An arginine on a loop of arsenate reductase stands out at this site, surrounded by glutamates from a 94-residue helical minibinder. Beside it, the target offers a small hydrophobic patch and a border of charged residues.

Here is the target: MSEITIWHNPRCAKSRQTLELLRARGIEPKIVEYLKARPSVEQLRDAAKKLSARPADMMRKKEPAWRERDLNNAESDDDLFEAMFHEPVLIERPIVFRGDTAVIGRPPEAVLAII

And here is the starting binder: MSSLEEEFIRALRRHLEAVREGRGTPEELLERFREEMIELLRRLGRQAGGVSDSDFFVWKQEILIAFSDYVDGDIDDEDAEAIAREIAREIREQ

Here is the predicted structure of the unmutated complex.
Amino acid sequence: MSEITIWHNPRCAKSRQTLELLRARGIEPKIVEYLKARPSVEQLRDAAKKLSARPADMMRKKEPAWRERDLNNAESDDDLFEAMFHEPVLIERPIVFRGDTAVIGRPPEAVLAII
Amino acid sequence: MSSLEEEFIRALRRHLEAVREGRGTPEELLERFREEMIELLRRLGRQAGGVSDSDFFVWKQEILIAFSDYVDGDIDDEDAEAIAREIAREIREQ
């Protein structure tokens, strides 16, 4: 059985609700508080791959950091991964990982697709 | 609660009101919030005798995320104020 990991923000209701759903199913995930233990660029690239998504699809585009870094005009995906590393506020949460797949817990029930 | 903490909460309330009254695009509201509230956080850190760069980074990200969630309708005024008060208390008690 593949280990389950959650990139978690305990102040975020959807992140808490997703964790509660996992626990209600008897799963105790590895918890990564990504604001404190910031994911590396390589971990972010891996997350996008597991989500089957472009990096922009895992990002919070309303944040001032998006405009200030001119990310609508980013020349490559690497610029977006670098931005998330330096400004973790840009990372959408929670992200739940199992093996080669991941899902964003928005809504929290989306996590049920991979457990 | 110190007068600076009161100023921090009053500033938060003004930004919440701006959202409710539609006084800008979401991006503009977030930008104004960031400009004022990060400076107030720095002042709270100085009042507390200084804070580590890593603690400040986390508190900064947390208040910005909370306001962004408010703009999206994911949390209400009471939740946003509770988060801000908790951050101010954590800075004071560090």

That arginine is the target's R11, and it pairs with binder E62, E86 and E90. The binder's third helix lies across target L35 and V89, while its second helix meets target P64, R67 and E68. All the structures and binding effects we discuss come from computation rather than measurement. Each mutant makes substitutions in the working design, meaning the best binder so far.

We begin with F57Y and Q61H, on the third helix. F57 rests against target R38 and P88, while Q61 touches target L35 and V89 and hydrogen-bonds to the V89 backbone. Predicted binding is weaker, so we keep the starting design. The mutant cannot be placed reliably on the target, and we can only suspect that histidine copies glutamine's hydrogen bond poorly.

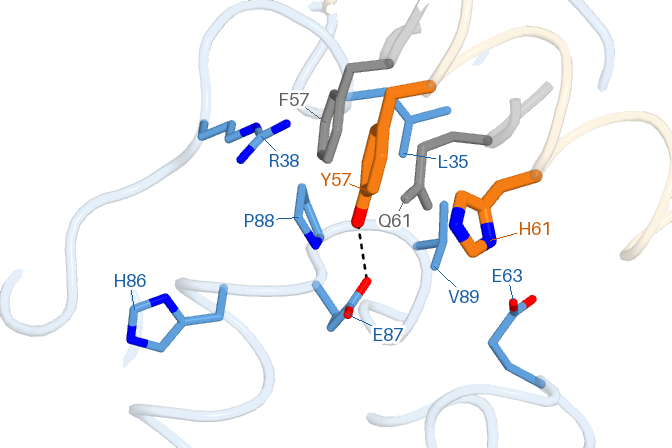
F57Y and Q61H, with old side chains gray and new ones orange, beside target L35, R38, P88 and V89 in blue. Each close-up shows one of several predicted models, with close polar atoms joined by dashes; some don't hold up in repeat predictions, and the text doesn't count them.

Now take F57Y with Q61F and D69H. Besides those same neighbors, this involves the salt bridges from D69 to target R60 and R93. The mutant is a far poorer predicted binder. Its position is uncertain, but taking a carboxylate away from those arginines is plausibly costly, and phenylalanine cannot supply glutamine's hydrogen bond.

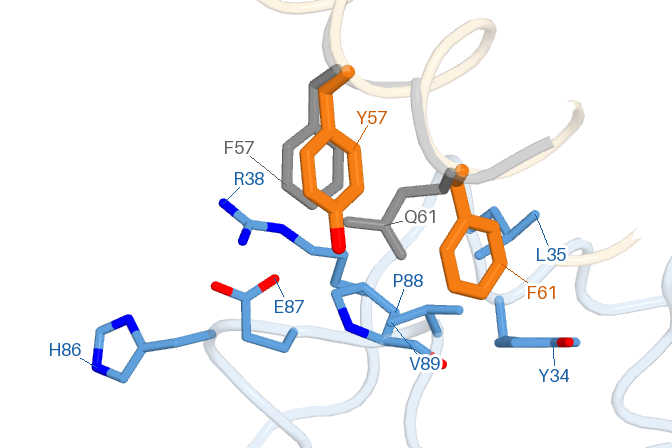
Q61F and F57Y, laid onto the earlier design's pose, near target L35, R38, P88 and V89.

On the second helix, we try L30K and R46E. L30 leans on target P64, and R46 has no lasting contact with the target. Predicted binding is much stronger, and both substitutions enter the working design. K30 still touches P64 and adds a hydrogen bond to the backbone of target K62, while E46 stays out of contact. Lysine probably suits this spot by combining a hydrocarbon stem with a polar tip, though we cannot separate the substitutions.

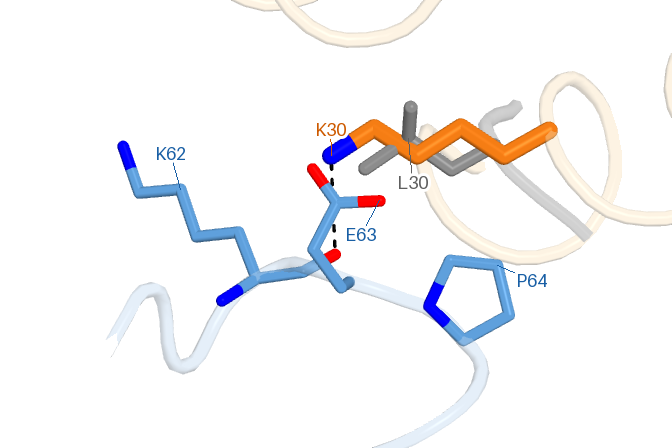
L30K beside target K62, E63 and P64.

Next come V58F and E62R. V58 sits against target L35 and K36, and E62 forms a salt bridge with target R11. This mutant is far inferior by the score, and no trustworthy arrangement emerges. An arginine facing R11 would be expected to repel it, and phenylalanine may be too bulky for valine's place.

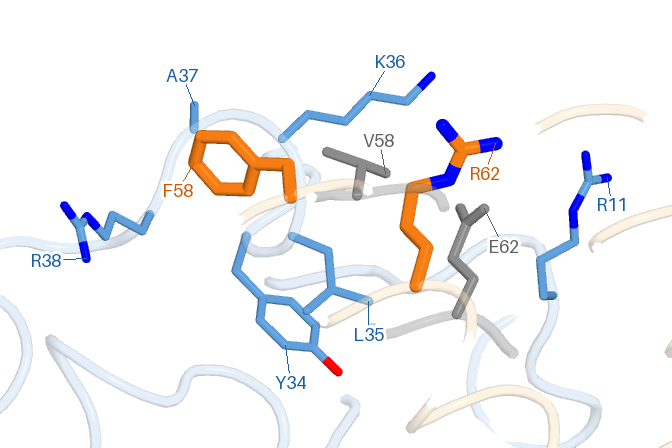
V58F and E62R near target R11, L35 and K36.

Consider Q61H with E90I. Q61 hydrogen-bonds to the backbone of target V89, and E90, on the fourth helix, pairs with target R11. We get a poorer predicted binder. H61 lies against target L35, P88 and V89 without the hydrogen bond, and I90 only grazes R11. Either lost polar interaction could account for the decline.

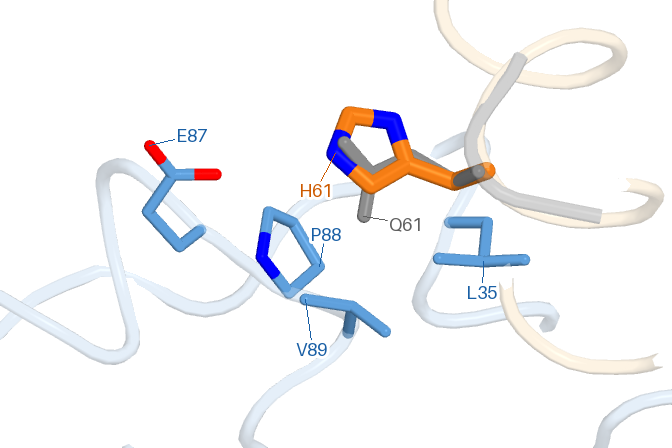
Q61H among target L35, P88 and V89.

What about K30R and I65V? K30 bonds to the backbone of target K62, while I65 spans target L35 and V89. Predicted binding is much weaker. R30 touches target K62 and P64 but drops the hydrogen bond, and both V65 and binder V58 fall short of L35. Although the substitutions are conservative, these positions may depend on exact reach.

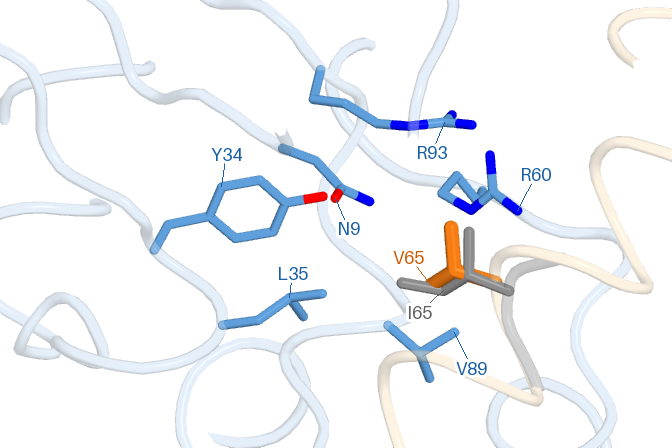
I65V with target L35, R60 and V89.

We turn to R34M and I87V. Binder R34 forms a salt bridge with target E68, and binder I87 lies against target R11. The result is a far poorer predicted binder. M34 settles on target P64, V87 hardly reaches R11, and binder V58 loses target L35. Looser packing around R11 and L35 may matter, and the lost salt bridge need not be the cause.

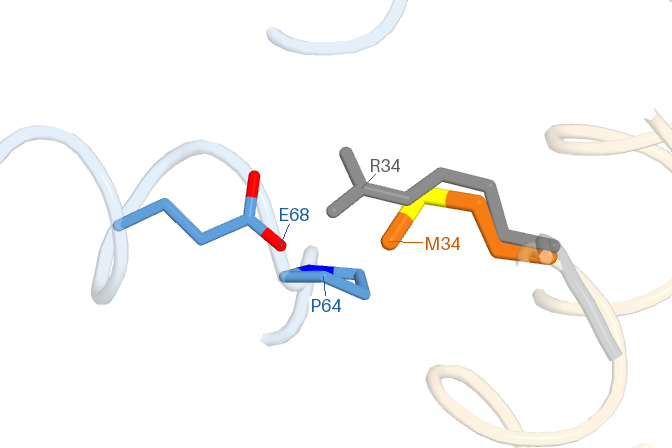
R34M near target P64 and E68.

Now we make G45A on the second helix, with D77P and D79E on the fourth. None of the old residues touches the target consistently. The mutant is superior by the score and becomes the working design. E79 reaches target R16 in a salt bridge, although binder E27 loses its bridge to target R67. Glutamate's extra length may help, and A45 and P77, still out of contact, might steady the binder's fold.

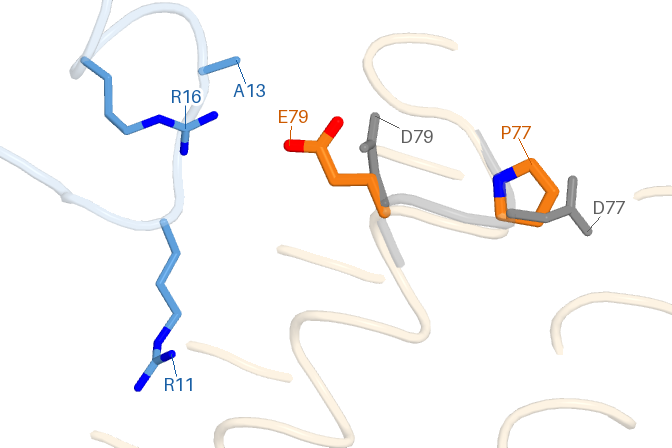
D79E and D77P with target R11, A13 and R16.

Back on the third helix, we have S68D and D69E. S68 hydrogen-bonds to target E63, and D69 pairs with target R60 and R93. Predicted binding is far weaker, with no dependable model of the complex. Aspartate at 68 would probably repel E63, and the longer acid at 69 may fit the arginines less well.

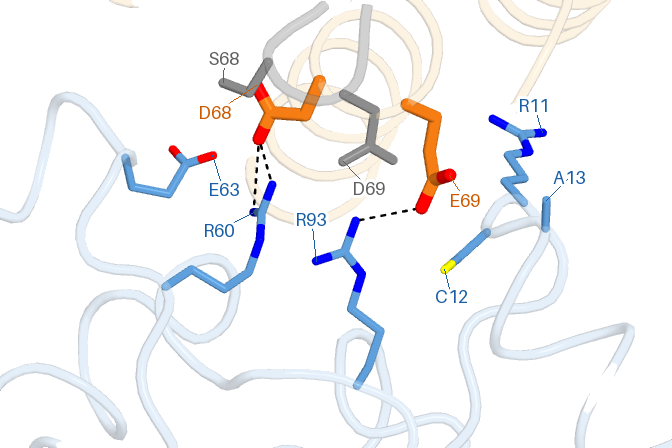
S68D and D69E near target R60, E63 and R93.

Take K30H and Q61M, where the old residues hydrogen-bond to the target backbone at K62 and V89, respectively. By the score, this mutant is far inferior. H30 keeps contact with target P64, and M61 lies on target L35 and V89, but neither makes the hydrogen bond. Packing alone seems a poor replacement at one or both positions.

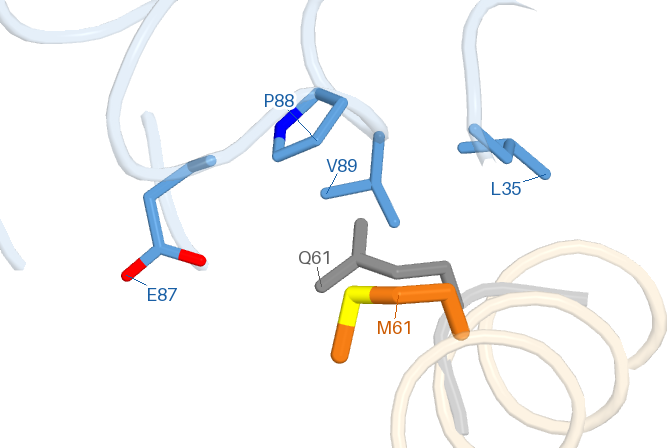
Q61M beside target L35, P88 and V89.

Our next pair is R34P and I87R, replacing the binder's salt bridge partner for target E68 and a hydrophobic neighbor of target R11. It gives a much poorer predicted binder, whose placement is unresolved. Proline probably disturbs the second helix, and the new arginine would bring positive charge up against R11.

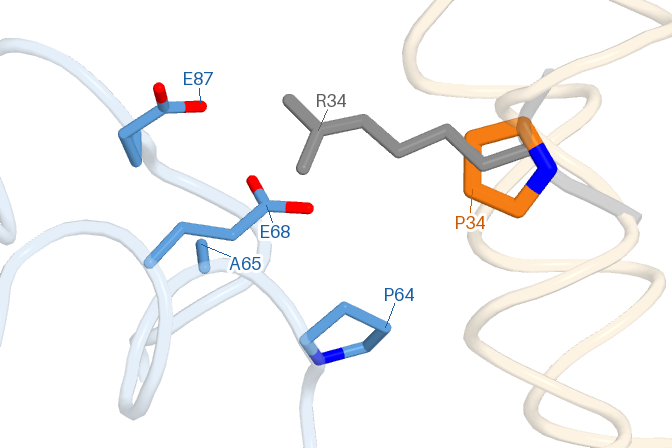
R34P near target P64, A65 and E68.

With I65T and I87S, we change the isoleucine on target L35 and V89 and the one on target R11. Predicted binding is much weaker. T65 retains only L35, S87 loses its contact, and binder V58 and Q61 come away from L35. Binder K30 trades its backbone bond for a salt bridge to target E63. Other contacts appear at target H86 and E87, but apparently cannot make up for the lost packing.

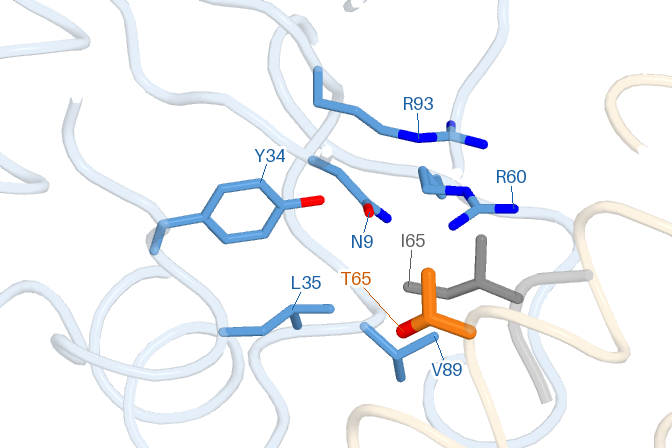
I65T with target L35, R60 and V89.

Here is F57Y again, this time with A80L. F57 contacts target R38 and P88, while A80 has no regular partner on the target. The mutant is inferior by the score. Y57 keeps its packing and adds a hydrogen bond to R38, and L80 remains out of contact. However, binder Q61 loses its bond to the backbone of target V89, which may outweigh the gain.

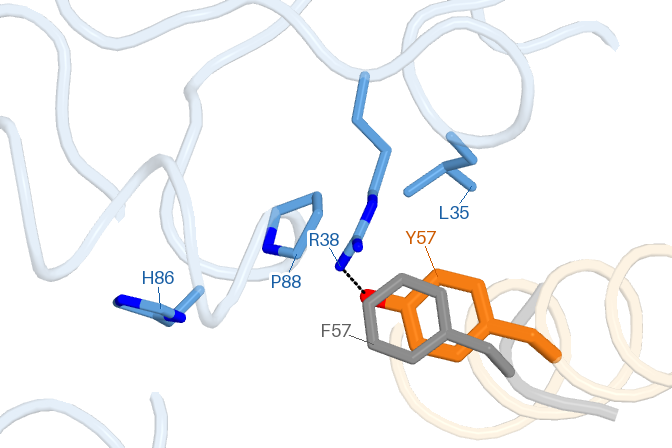
F57Y beside target R38, H86 and P88.

Now try V58E and I65E. Both old residues touch target L35, with V58 also on target K36 and I65 on target V89. We get a far poorer predicted binder, without a reliable bound structure. The likely difficulty is that carboxylates must shed water to cover a hydrophobic patch, and receive little in return.

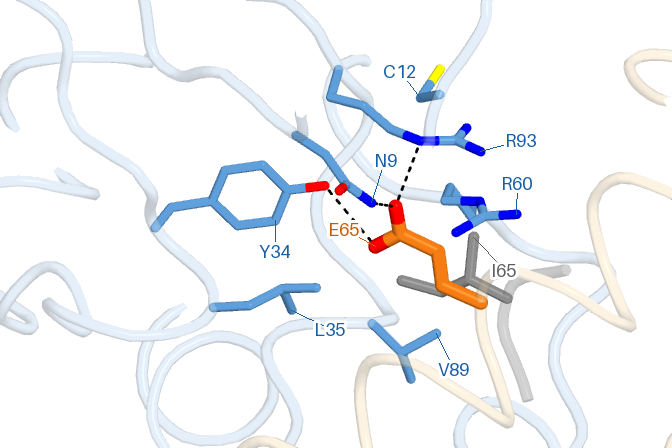
I65E near target Y34, L35 and V89.

In E31M with E86P, we replace a residue that just brushes target P64 and one that pairs with target R11. Predicted binding is far weaker. M31 now rests on P64 and binder E27 regains its bridge to target R67, but P86 has no stable contact. The lost R11 bridge, or proline's strain on the fourth helix, probably dominates.

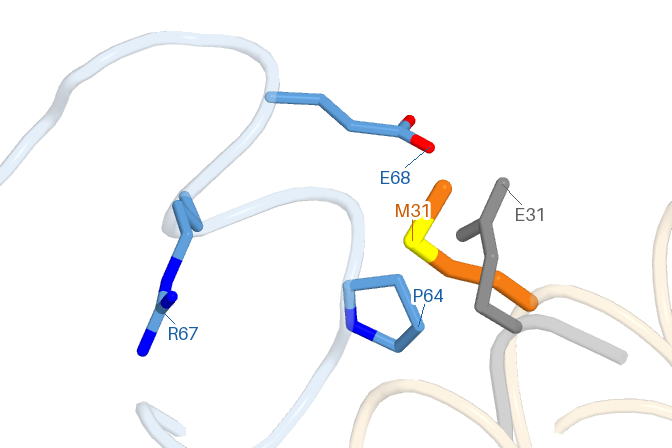
E31M with target P64, R67 and E68.

Then we have A45R and E62A. A45 makes no sustained target contact, whereas E62 lies along target R11 and pairs with its charge. The mutant is far inferior by the score. R45 also finds no partner, and A62 only skims target R11 and L35. Salt bridges gained by binder E27 and K30 do not compensate, which suggests that glutamate at 62 matters.

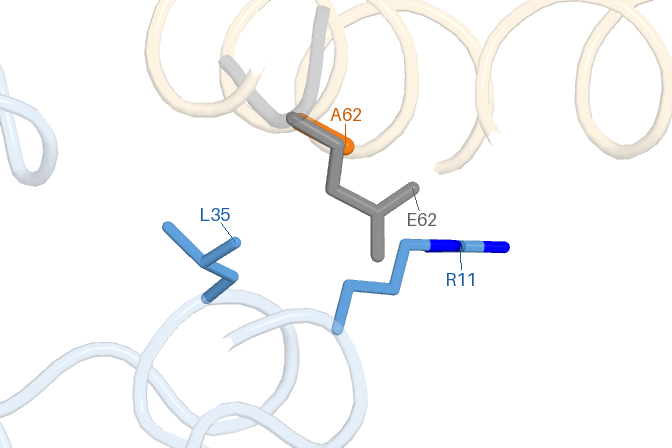
E62A beside target R11 and L35.

Consider E31D and R34E, on the second helix. E31 lightly touches target P64, and R34 pairs with target E68. This is a better predicted binder, and we adopt it as the working design. D31 forms a salt bridge with target R67, which may help. Yet both D31 and E34 sit near the like charge of E68, so the contacts do not fully explain the gain.

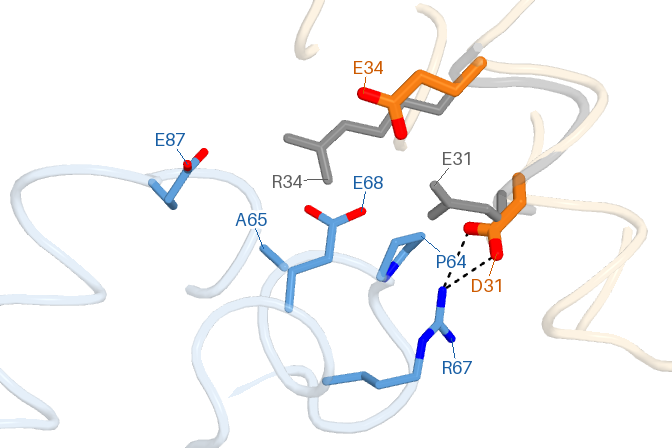
E31D and R34E near target P64, R67 and E68.

We move to D31M, I65L and D72E. D31 pairs with target R67, I65 covers target L35 and V89, and D72 touches target K62 near target E63. Predicted binding is weaker, so the working design stays. M31 exchanges its salt bridge for contact with target P64, L65 keeps its neighbors and adds target R60, and E72 pairs with R60. With further salt bridges appearing elsewhere, the contacts give no clear explanation, though losing D31 may contribute.

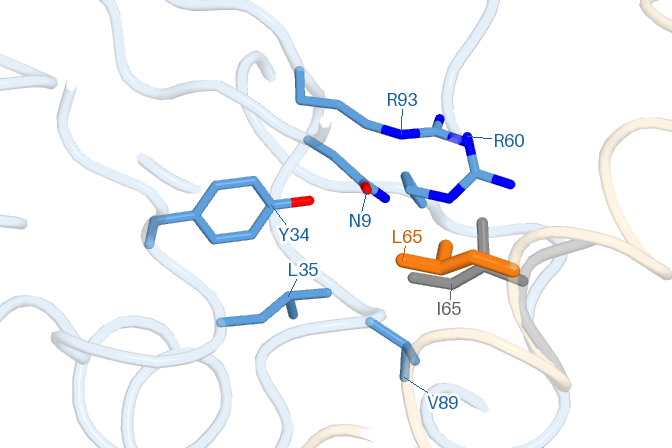
I65L among target L35, R60 and V89.

The best design overall therefore carries L30K, E31D, R34E, G45A, R46E, D77P and D79E, and it is a far better predicted binder than the start.

Its sequence is: MSSLEEEFIRALRRHLEAVREGRGTPEELKDRFEEEMIELLRRLAEQAGGVSDSDFFVWKQEILIAFSDYVDGDIDPEEAEAIAREIAREIREQ

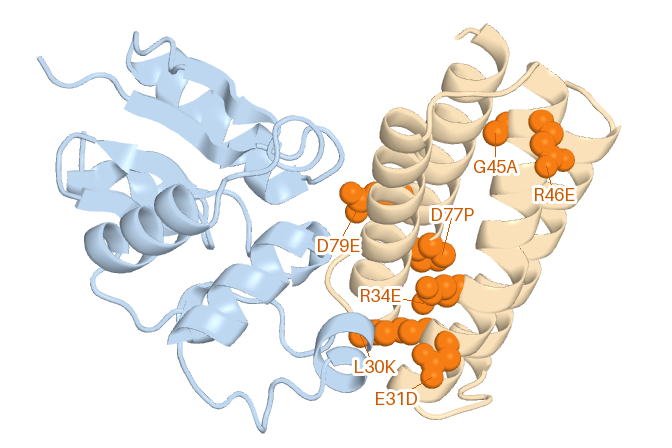
The whole final complex, with the target pale blue, the binder pale orange and side chains that differ from the start as orange spheres.

So what does this target want? Since substitutions always come in groups here, preferences at single positions are inferences. At the center, the predictions favor compact hydrophobic side chains, binder V58 and I65, over the patch formed by target L35 and V89, with binder F57 on target P88. They also favor side chains that hydrogen-bond to the target's backbone: binder Q61 to V89, and binder K30 to K62.

Around that center, the predictions favor acids facing the target's arginines. Binder E62, E86 and E90 surround R11, with binder I87 supplying hydrophobic contact. Binder D69 meets target R60 and R93, and binder D31 possibly helps at target R67. Small, neutral S68 on the binder appears to suit target E63, while a salt bridge to target E68 seems dispensable.

The predictions argue against shrinking or charging the hydrophobic residues, removing acids or adding positive charge near target R11, and putting proline at binder positions 34 or 86, although it is accepted at 77. They favor keeping the backbone hydrogen bonds and the close central fit, even when a substitution offers extra contacts elsewhere.